# Mutating a minibinder against ISCU

The target is the iron-sulfur cluster assembly enzyme ISCU.

Target sequence: MAALRITGGRAVAALLRPGLMGLADPTAGYHKKVVDHYENPRNVGSLDKSAKNVGTGLVGAPACGDVMKLQVEVDKNGKIIDARFKTFGCGSAIASSSLATEWIKGKTVDEALKIRNTDIAKELCLPPVKLHCSMLAEDAIRAALADYKLKQDPKKEEPEKKAAKA

Starting binder: GDHDEEEEEDLEMLRFLLKIQQRRALRAKRRNEREFRRQVRRMFRTLKRRGRQFGISDKTVREFFFENAEDDFVAVIQ

Modelled complex:
Amino acid sequence: MAALRITGGRAVAALLRPGLMGLADPTAGYHKKVVDHYENPRNVGSLDKSAKNVGTGLVGAPACGDVMKLQVEVDKNGKIIDARFKTFGCGSAIASSSLATEWIKGKTVDEALKIRNTDIAKELCLPPVKLHCSMLAEDAIRAALADYKLKQDPKKEEPEKKAAKA
Amino acid sequence: GDHDEEEEEDLEMLRFLLKIQQRRALRAKRRNEREFRRQVRRMFRTLKRRGRQFGISDKTVREFFFENAEDDFVAVIQ
Repeated sequence: MAALRITGGRAVAALLRPGLMGLADPTAGYHKKVVDHYENPRNVGSLDKSAKNVGTGLVGAPACGDVMKLQVEVDKNGKIIDARFKTFGCGSAIASSSLATEWIKGKTVDEALKIRNTDIAKELCLPPVKLHCSMLAEDAIRAALADYKLKQDPKKEEPEKKAAKA
Repeated sequence: GDHDEEEEEDLEMLRFLLKIQQRRALRAKRRNEREFRRQVRRMFRTLKRRGRQFGISDKTVREFFFENAEDDFVAVIQ
């Protein structure tokens, strides 16, 4: 159901009550940044996956049913000027992908490739049982950037890019 | 327009989830058929839960599953 997005905080609050009351409670296992990112995710949405300057990463963890789609828009200088995500998953998966999009905006492709799952896990204070969420976010970044790079190789002879250089 | 494009993207994410889960369940099938059926039913519940997360009805997820899953998986759910 679209309740998480259409009803905004109300649907999220309803889904949070039965299973996430322990997460929203001040328990030792949960960090406020995780709660913030899953209640107020940044950069939710999508970009045109057919665009040459858009890279799309689609990764998943079959056991838990988490799927992350992360997309980057890269300008002619190799700088990530927009990043969007959509995640089927738990709060830690949503928080990890939300943080990842926040961190890679404004970075070059090479800088974004340096982001590691351990950086994400440390920032979100993820407990060991949730570390796979940060790994999935790193995998999503790498997949998106790999897709972008692949698109550039077949497109070296594009007429409009040659005209722009002239 | 926008509703159709967004729903199609969500279905692509479900298709990807279905794909990786079927690969996992097929590996479990080598161990025994009862465990395979258990995992397929769990897989189907997970697909419905993720569909709901994006406003896709259980009916639509069921139709999607029958159209996209391999025959061995469909047989378990029918």

All structures and binding outcomes here are computed predictions, not measurements.

## Step 1: L14M+Q53W+F54S

The binder's Leu14 and Phe54 both rest on target Phe88. Phe54 also touches target Lys86, and binder Gln53 hydrogen-bonds to the target's Gly89 backbone.

Relative to the starting design, this variant is predicted to reduce binding sharply. No reliable pose emerges. Serine may leave Phe88 poorly covered, or tryptophan may crowd the site, but the mutations can't be judged separately.

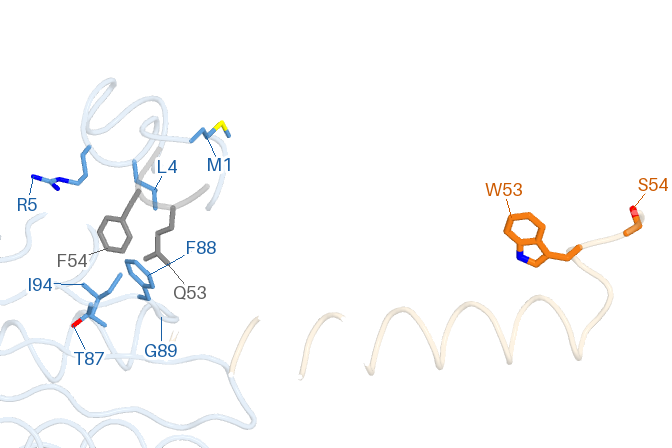
Q53W and F54S overlaid on the earlier pose near target Phe88 and Gly89, with old side chains gray, new ones orange and target residues blue. These views use one predicted model apiece and draw its polar contacts as dashes; a bond that most other predictions lack is treated as absent in the text.

## Step 2: L14A+L17R+I20L

Along the binder's first helix, Leu14 touches target Phe88, Leu17 meets Gly65 and Val67, and Ile20 covers Gly60 and Pro62.

With these mutations in place, predicted binding falls steeply. The binder has no convincing placement, plausibly because alanine removes packing while arginine brings charge onto a largely nonpolar surface.

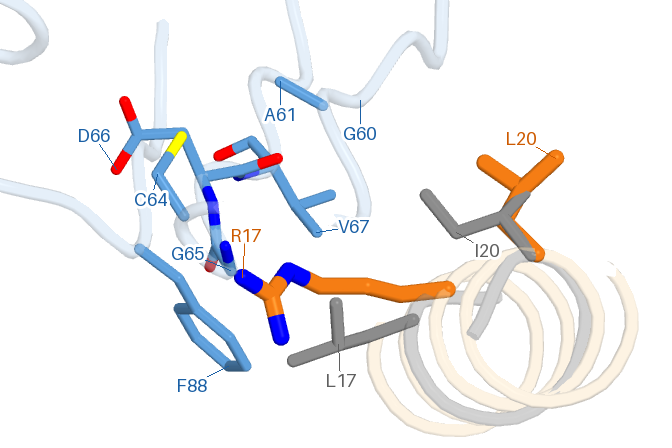
L17R and I20L overlaid on the earlier pose near target Gly60, Gly65 and Val67.

## Step 3: D10N+F16H+R50G

Binder Asp10 forms a salt bridge with target Lys86, and Phe16 lies on the target's Leu58, Val59 and Val67. Binder Arg50 pairs with target Asp66, hydrogen-bonds to the Cys64 and Gly65 backbone, and leans on Phe88 and Gly89.

These mutations undermine the modelled interaction. The pose moves: Asn10 hydrogen-bonds to target Lys86, His16 loses target Val59, and Gly50 only grazes target Phe88. Lost side-chain coverage is a likely cause, and glycine may also destabilize the second helix.

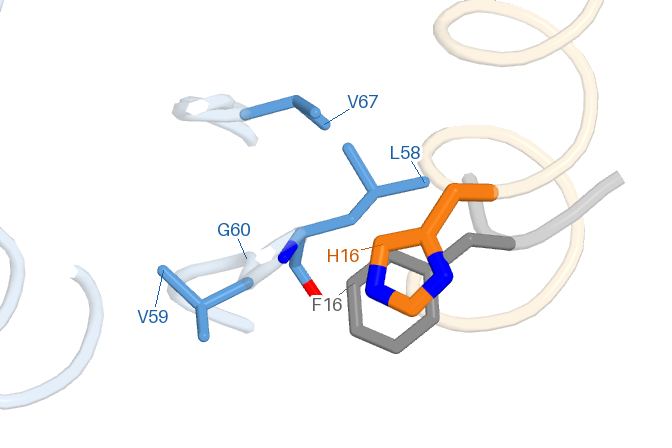
F16H beside target Leu58, Val59 and Val67.

## Step 4: D10N+Q21M+R24L

Still on the starting binder, Asp10 pairs with target Lys86. Gln21 touches target Pro62 and hydrogen-bonds to its backbone, while Arg24 lies across target Pro62 and Ala63.

The predicted complex is tighter, and this variant becomes the running best. Met21 and Leu24 keep the loop packing, and Asn10 hydrogen-bonds to target Lys86. The hydrogen bond to Pro62 goes, as does one from binder Glu9 to target Ser46. Nonpolar side chains probably suit this proline-alanine patch, though no mutation is tested alone.

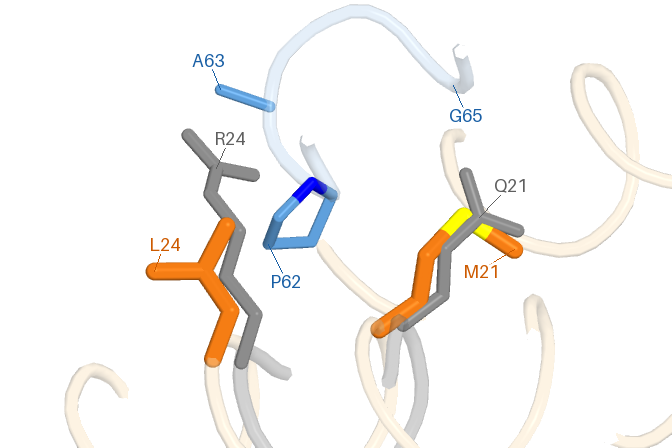
R24L and Q21M beside target Pro62 and Ala63.

## Step 5: M13E+I20F+F54M

Binder Met13 nestles among target Val67, Lys69, Lys86 and Phe88. Ile20 covers target Gly60 and Pro62, and Phe54 spans target Lys86 through Phe88.

Predicted binding deteriorates badly after these mutations, leaving no trustworthy pose. Burying glutamate at the center of the interface is a reasonable suspect, despite the nearby lysines.

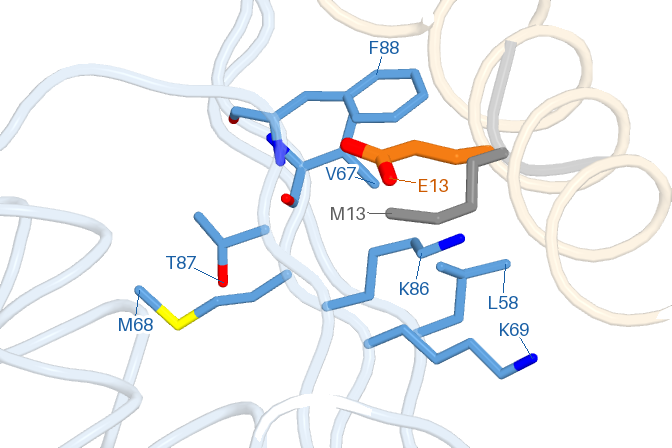
M13E overlaid on the earlier pose among target Val67, Lys69, Lys86 and Phe88.

## Step 6: E6Q+R50Y+Q53V

Binder Glu6 pairs with target Lys86, Arg50 grips the target's Cys64 to Asp66 stretch, and Gln53 hydrogen-bonds to target Gly89.

The change seems to hurt predicted binding a lot. In a shifted pose, Tyr50 hydrogen-bonds to the target backbone at Gly65, Phe88 and Gly89, but Gln6 hardly reaches the target and Val53 disengages. The new bonds apparently don't repay the lost salt bridges.

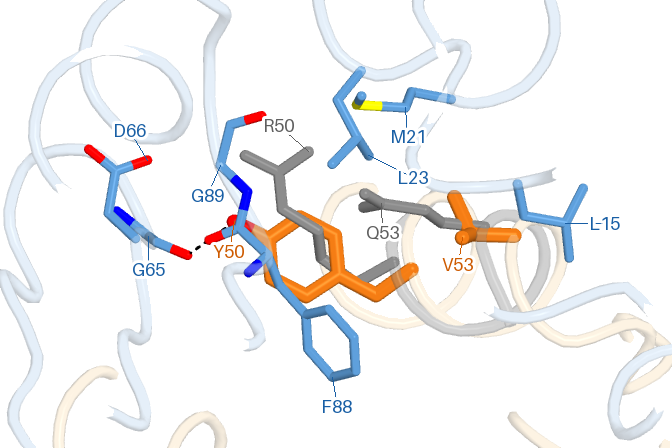
R50Y and Q53V near target Gly65, Asp66 and Phe88, with the old binder overlaid on the new pose.

## Step 7: E12R+L14K+L17M

Binder Glu12 has no consistent partner in the running best. Leu14 touches target Phe88, and Leu17 meets target Gly65 and Val67.

What this variant does to computed binding is reduce it drastically. No dependable pose remains, perhaps because lysine puts a charge where leucine shielded an aromatic ring.

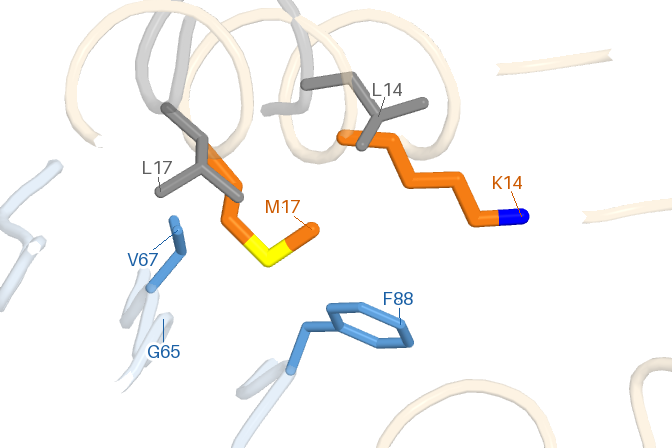
L17M and L14K near target Gly65, Val67 and Phe88.

## Step 8: M13I+L14A+F16S

Together, the binder's Met13, Leu14 and Phe16 cover the target's strands, including Leu58, Val67 and Phe88.

With these mutations in place, predicted binding drops far below the running best. The binder finds no clear pose, probably because alanine and serine strip away much of its hydrophobic face.

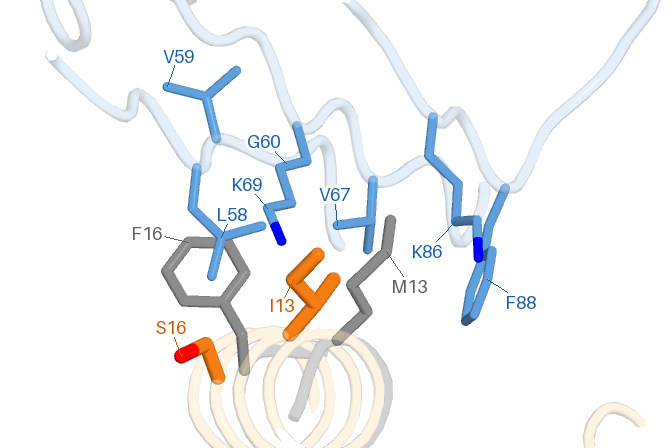
M13I and F16S overlaid on the earlier pose near target Leu58, Val67 and Phe88.

## Step 9: I20V+M21Y+F54L

Binder Ile20 touches target Gly60 and shares target Pro62 with Met21. Phe54 lies along target Lys86 through Phe88.

These mutations severely undermine the predicted interaction. Tyr21 hydrogen-bonds to the target's Pro62 backbone, but Val20 loses target Gly60, Leu24 loses target Ala63, and Leu54 keeps only target Phe88. A poorer fit around the loop may be responsible.

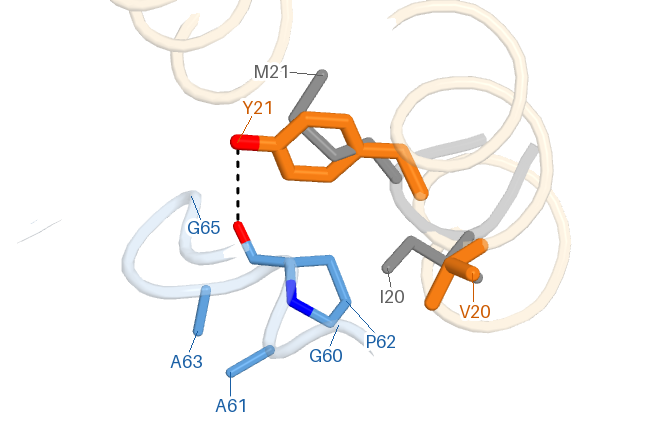
I20V and M21Y beside target Gly60, Pro62 and Ala63.

## Step 10: E6L+E9A+L24F

Binder Glu6 and Glu9 both pair with target Lys86, and Glu9 also reaches target Lys69. Leu24 covers target Pro62 and Ala63.

The modelled complex is about as tight as before, so the running best stays. Leu6 disengages, Ala9 touches target Lys86, and Phe24 keeps the loop contacts. Binder Glu12 picks up target Lys69, which may offset the lost salt bridges.

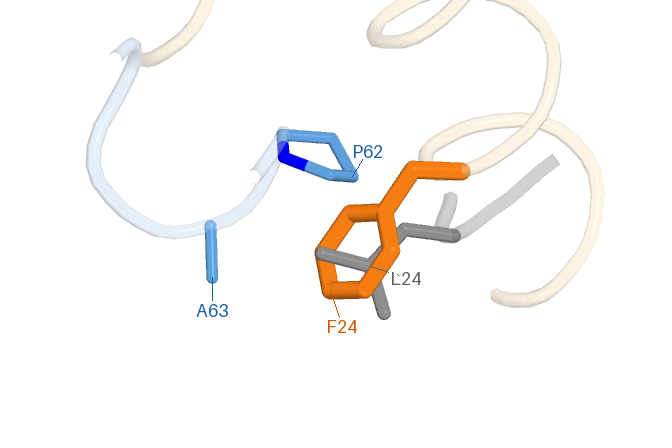
L24F beside target Pro62 and Ala63.

## Step 11: E6D+E9Y+E12Y

Again, binder Glu6 pairs with target Lys86 and Glu9 with target Lys69 and Lys86, while Glu12 is unpartnered.

Expected binding deteriorates greatly. The pose shifts, with Tyr9 against both lysines, Tyr12 on target Leu58 and Asp6 out of steady contact. Binder Asn10 and Met13 lose target Lys86. Unlike in step 10, no acid remains at position 12 to compensate, which could explain the difference.

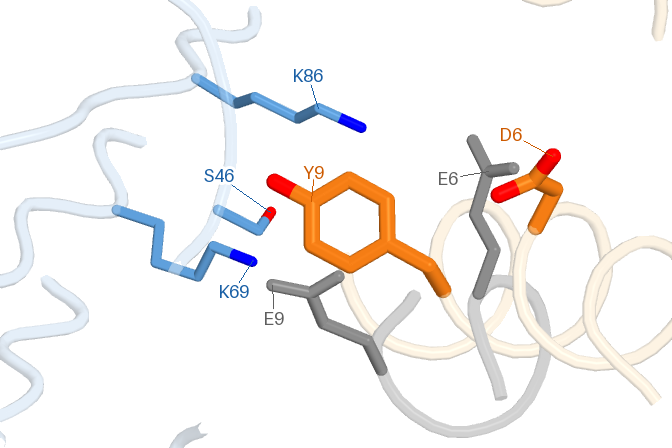
E9Y and E6D near target Ser46, Lys69 and Lys86.

## Step 12: E9D+I20L+F54L

Binder Glu9 bridges target Lys69 and Lys86, Ile20 covers target Gly60 and Pro62, and Phe54 spans target Lys86 through Phe88.

The change seems to help predicted binding, giving a new running best. Asp9 and Leu20 keep their predecessors' partners. Leu54 touches only target Phe88, which binder Leu17 now reaches too. The gain may come from a snugger fit with the same chemistry. I20L and F54L both appeared in losing variants, so a poor combination doesn't condemn each member.

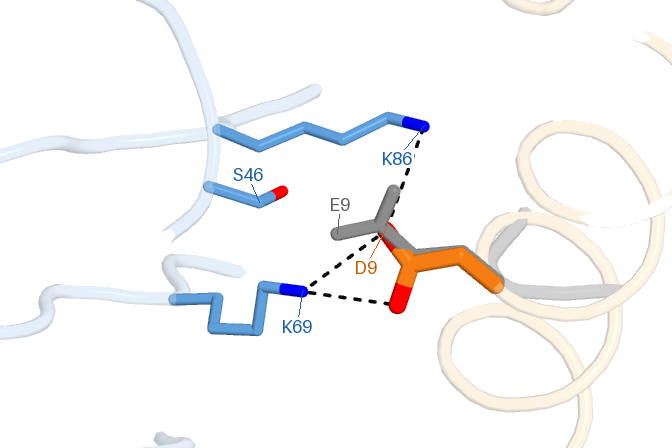
E9D near target Lys69 and Lys86, with the old binder overlaid on the new pose.

## Step 13: F16Y+L17N+Q53S

Binder Phe16 lies on target Leu58, Val59 and Val67, and Leu17 on target Gly65, Val67 and Phe88. Gln53 touches target Phe88 and hydrogen-bonds to Gly89.

With these mutations in place, computed binding falls heavily. Tyr16 adds a hydrogen bond to the target's Gly60 backbone, but the pose moves. Asn17 loses target Gly65, Ser53 nearly lets go, Met21 leaves target Pro62, and Arg50 loses target Cys64 and Asp66. Polar asparagine is probably a poor substitute in this packed position.

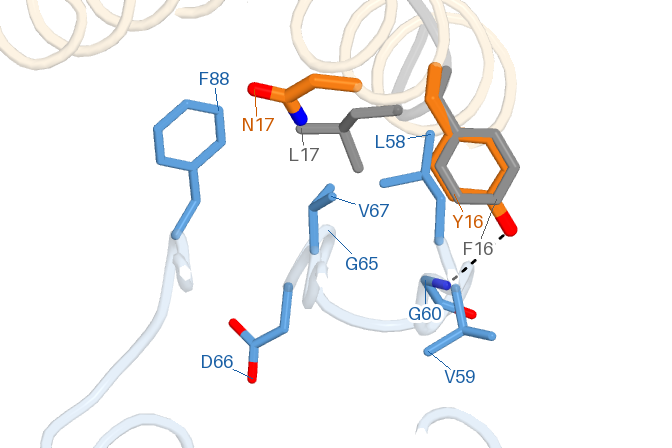
F16Y and L17N near target Leu58, Gly60, Val67 and Phe88.

## Step 14: D2A+E6D+M21I

Binder Asp2 makes no lasting contact, Glu6 now only brushes target Lys86, and Met21 rests on target Pro62.

These mutations weaken the predicted interaction. Asp6 gains a salt bridge to target Lys86, but Asn10 loses its hydrogen bond there, and Ile21 scarcely meets target Pro62. Branched isoleucine may lack methionine's reach.

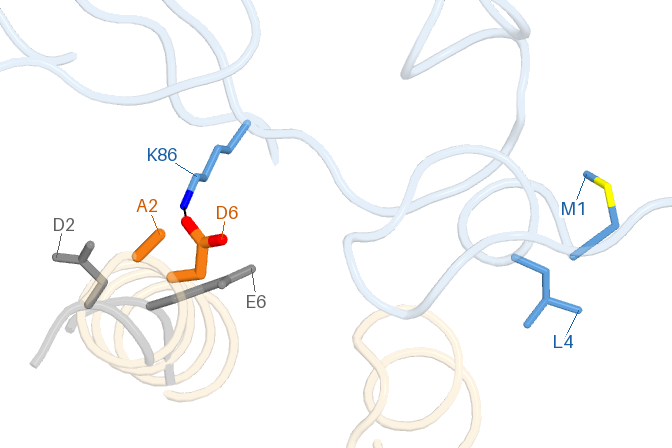
E6D and D2A near target Met1, Leu4 and Lys86.

## Step 15: E35A+R50I+I56V

Binder Glu35 and Ile56 have no steady target partners. Arg50 bonds to target Cys64, Gly65 and Asp66 and leans on Phe88 and Gly89.

The complex is predicted to be tighter, making this the running best. Ile50 keeps only target Phe88, and the binder resettles. Its Asn10, Met13 and Thr46 gain packing against target Phe88, Met68 and Gly65, respectively, while Phe16 loses target Val67, and Leu17 and Gln53 leave target Phe88. The new seating may outweigh arginine's polar bonds, although the two noncontacting mutations could also contribute.

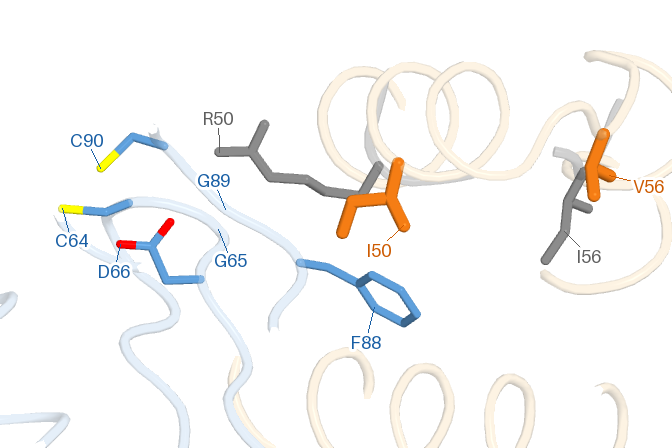
R50I and I56V with target Gly65, Asp66 and Phe88.

## What ISCU wants from a binder

The best design overall carries E9D+D10N+I20L+Q21M+R24L+E35A+R50I+F54L+I56V. It has a confidently modelled interface and is predicted to bind far better than the start.

Final binder: GDHDEEEEDNLEMLRFLLKLMQRLALRAKRRNERAFRRQVRRMFRTLKRIGRQLGVSDKTVREFFFENAEDDFVAVIQ

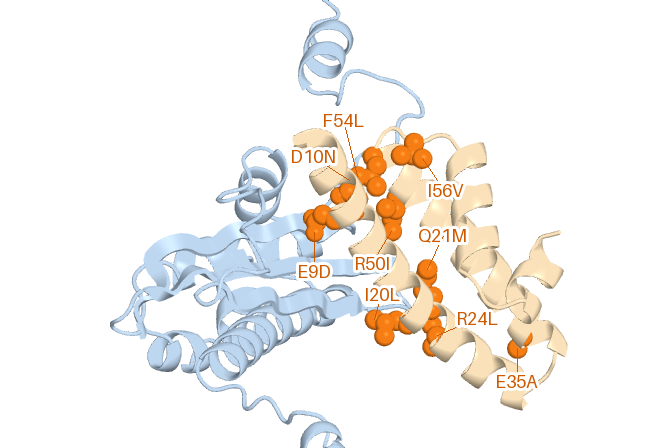
The final complex, with target pale blue, binder pale orange and side chains that differ from the start as orange spheres.

The predictions favor a hydrophobic face of binder Met13, Leu14, Phe16 and Leu17 over the target's strands. Every variant altering these fares worse, though always with other mutations present. Against the target's Pro62 loop, they favor nonpolar side chains with enough reach: Leu20, Met21 and Leu24, with phenylalanine apparently tolerated at 24.

On the binder's second helix, aliphatic Ile50 and Leu54 suit target Phe88. At the edge, the favored arrangement is Asp9 and Asn10 by target Lys69 and Lys86, with binder Glu12 reaching target Lys49.

The models argue against charged, polar or tiny residues in the hydrophobic face, and against losing the acids at binder positions 9 and 12 together. Extra hydrogen bonds are no guarantee either: tyrosines at 16, 21 and 50 all bond to the target backbone, yet each belongs to a variant predicted to bind much worse.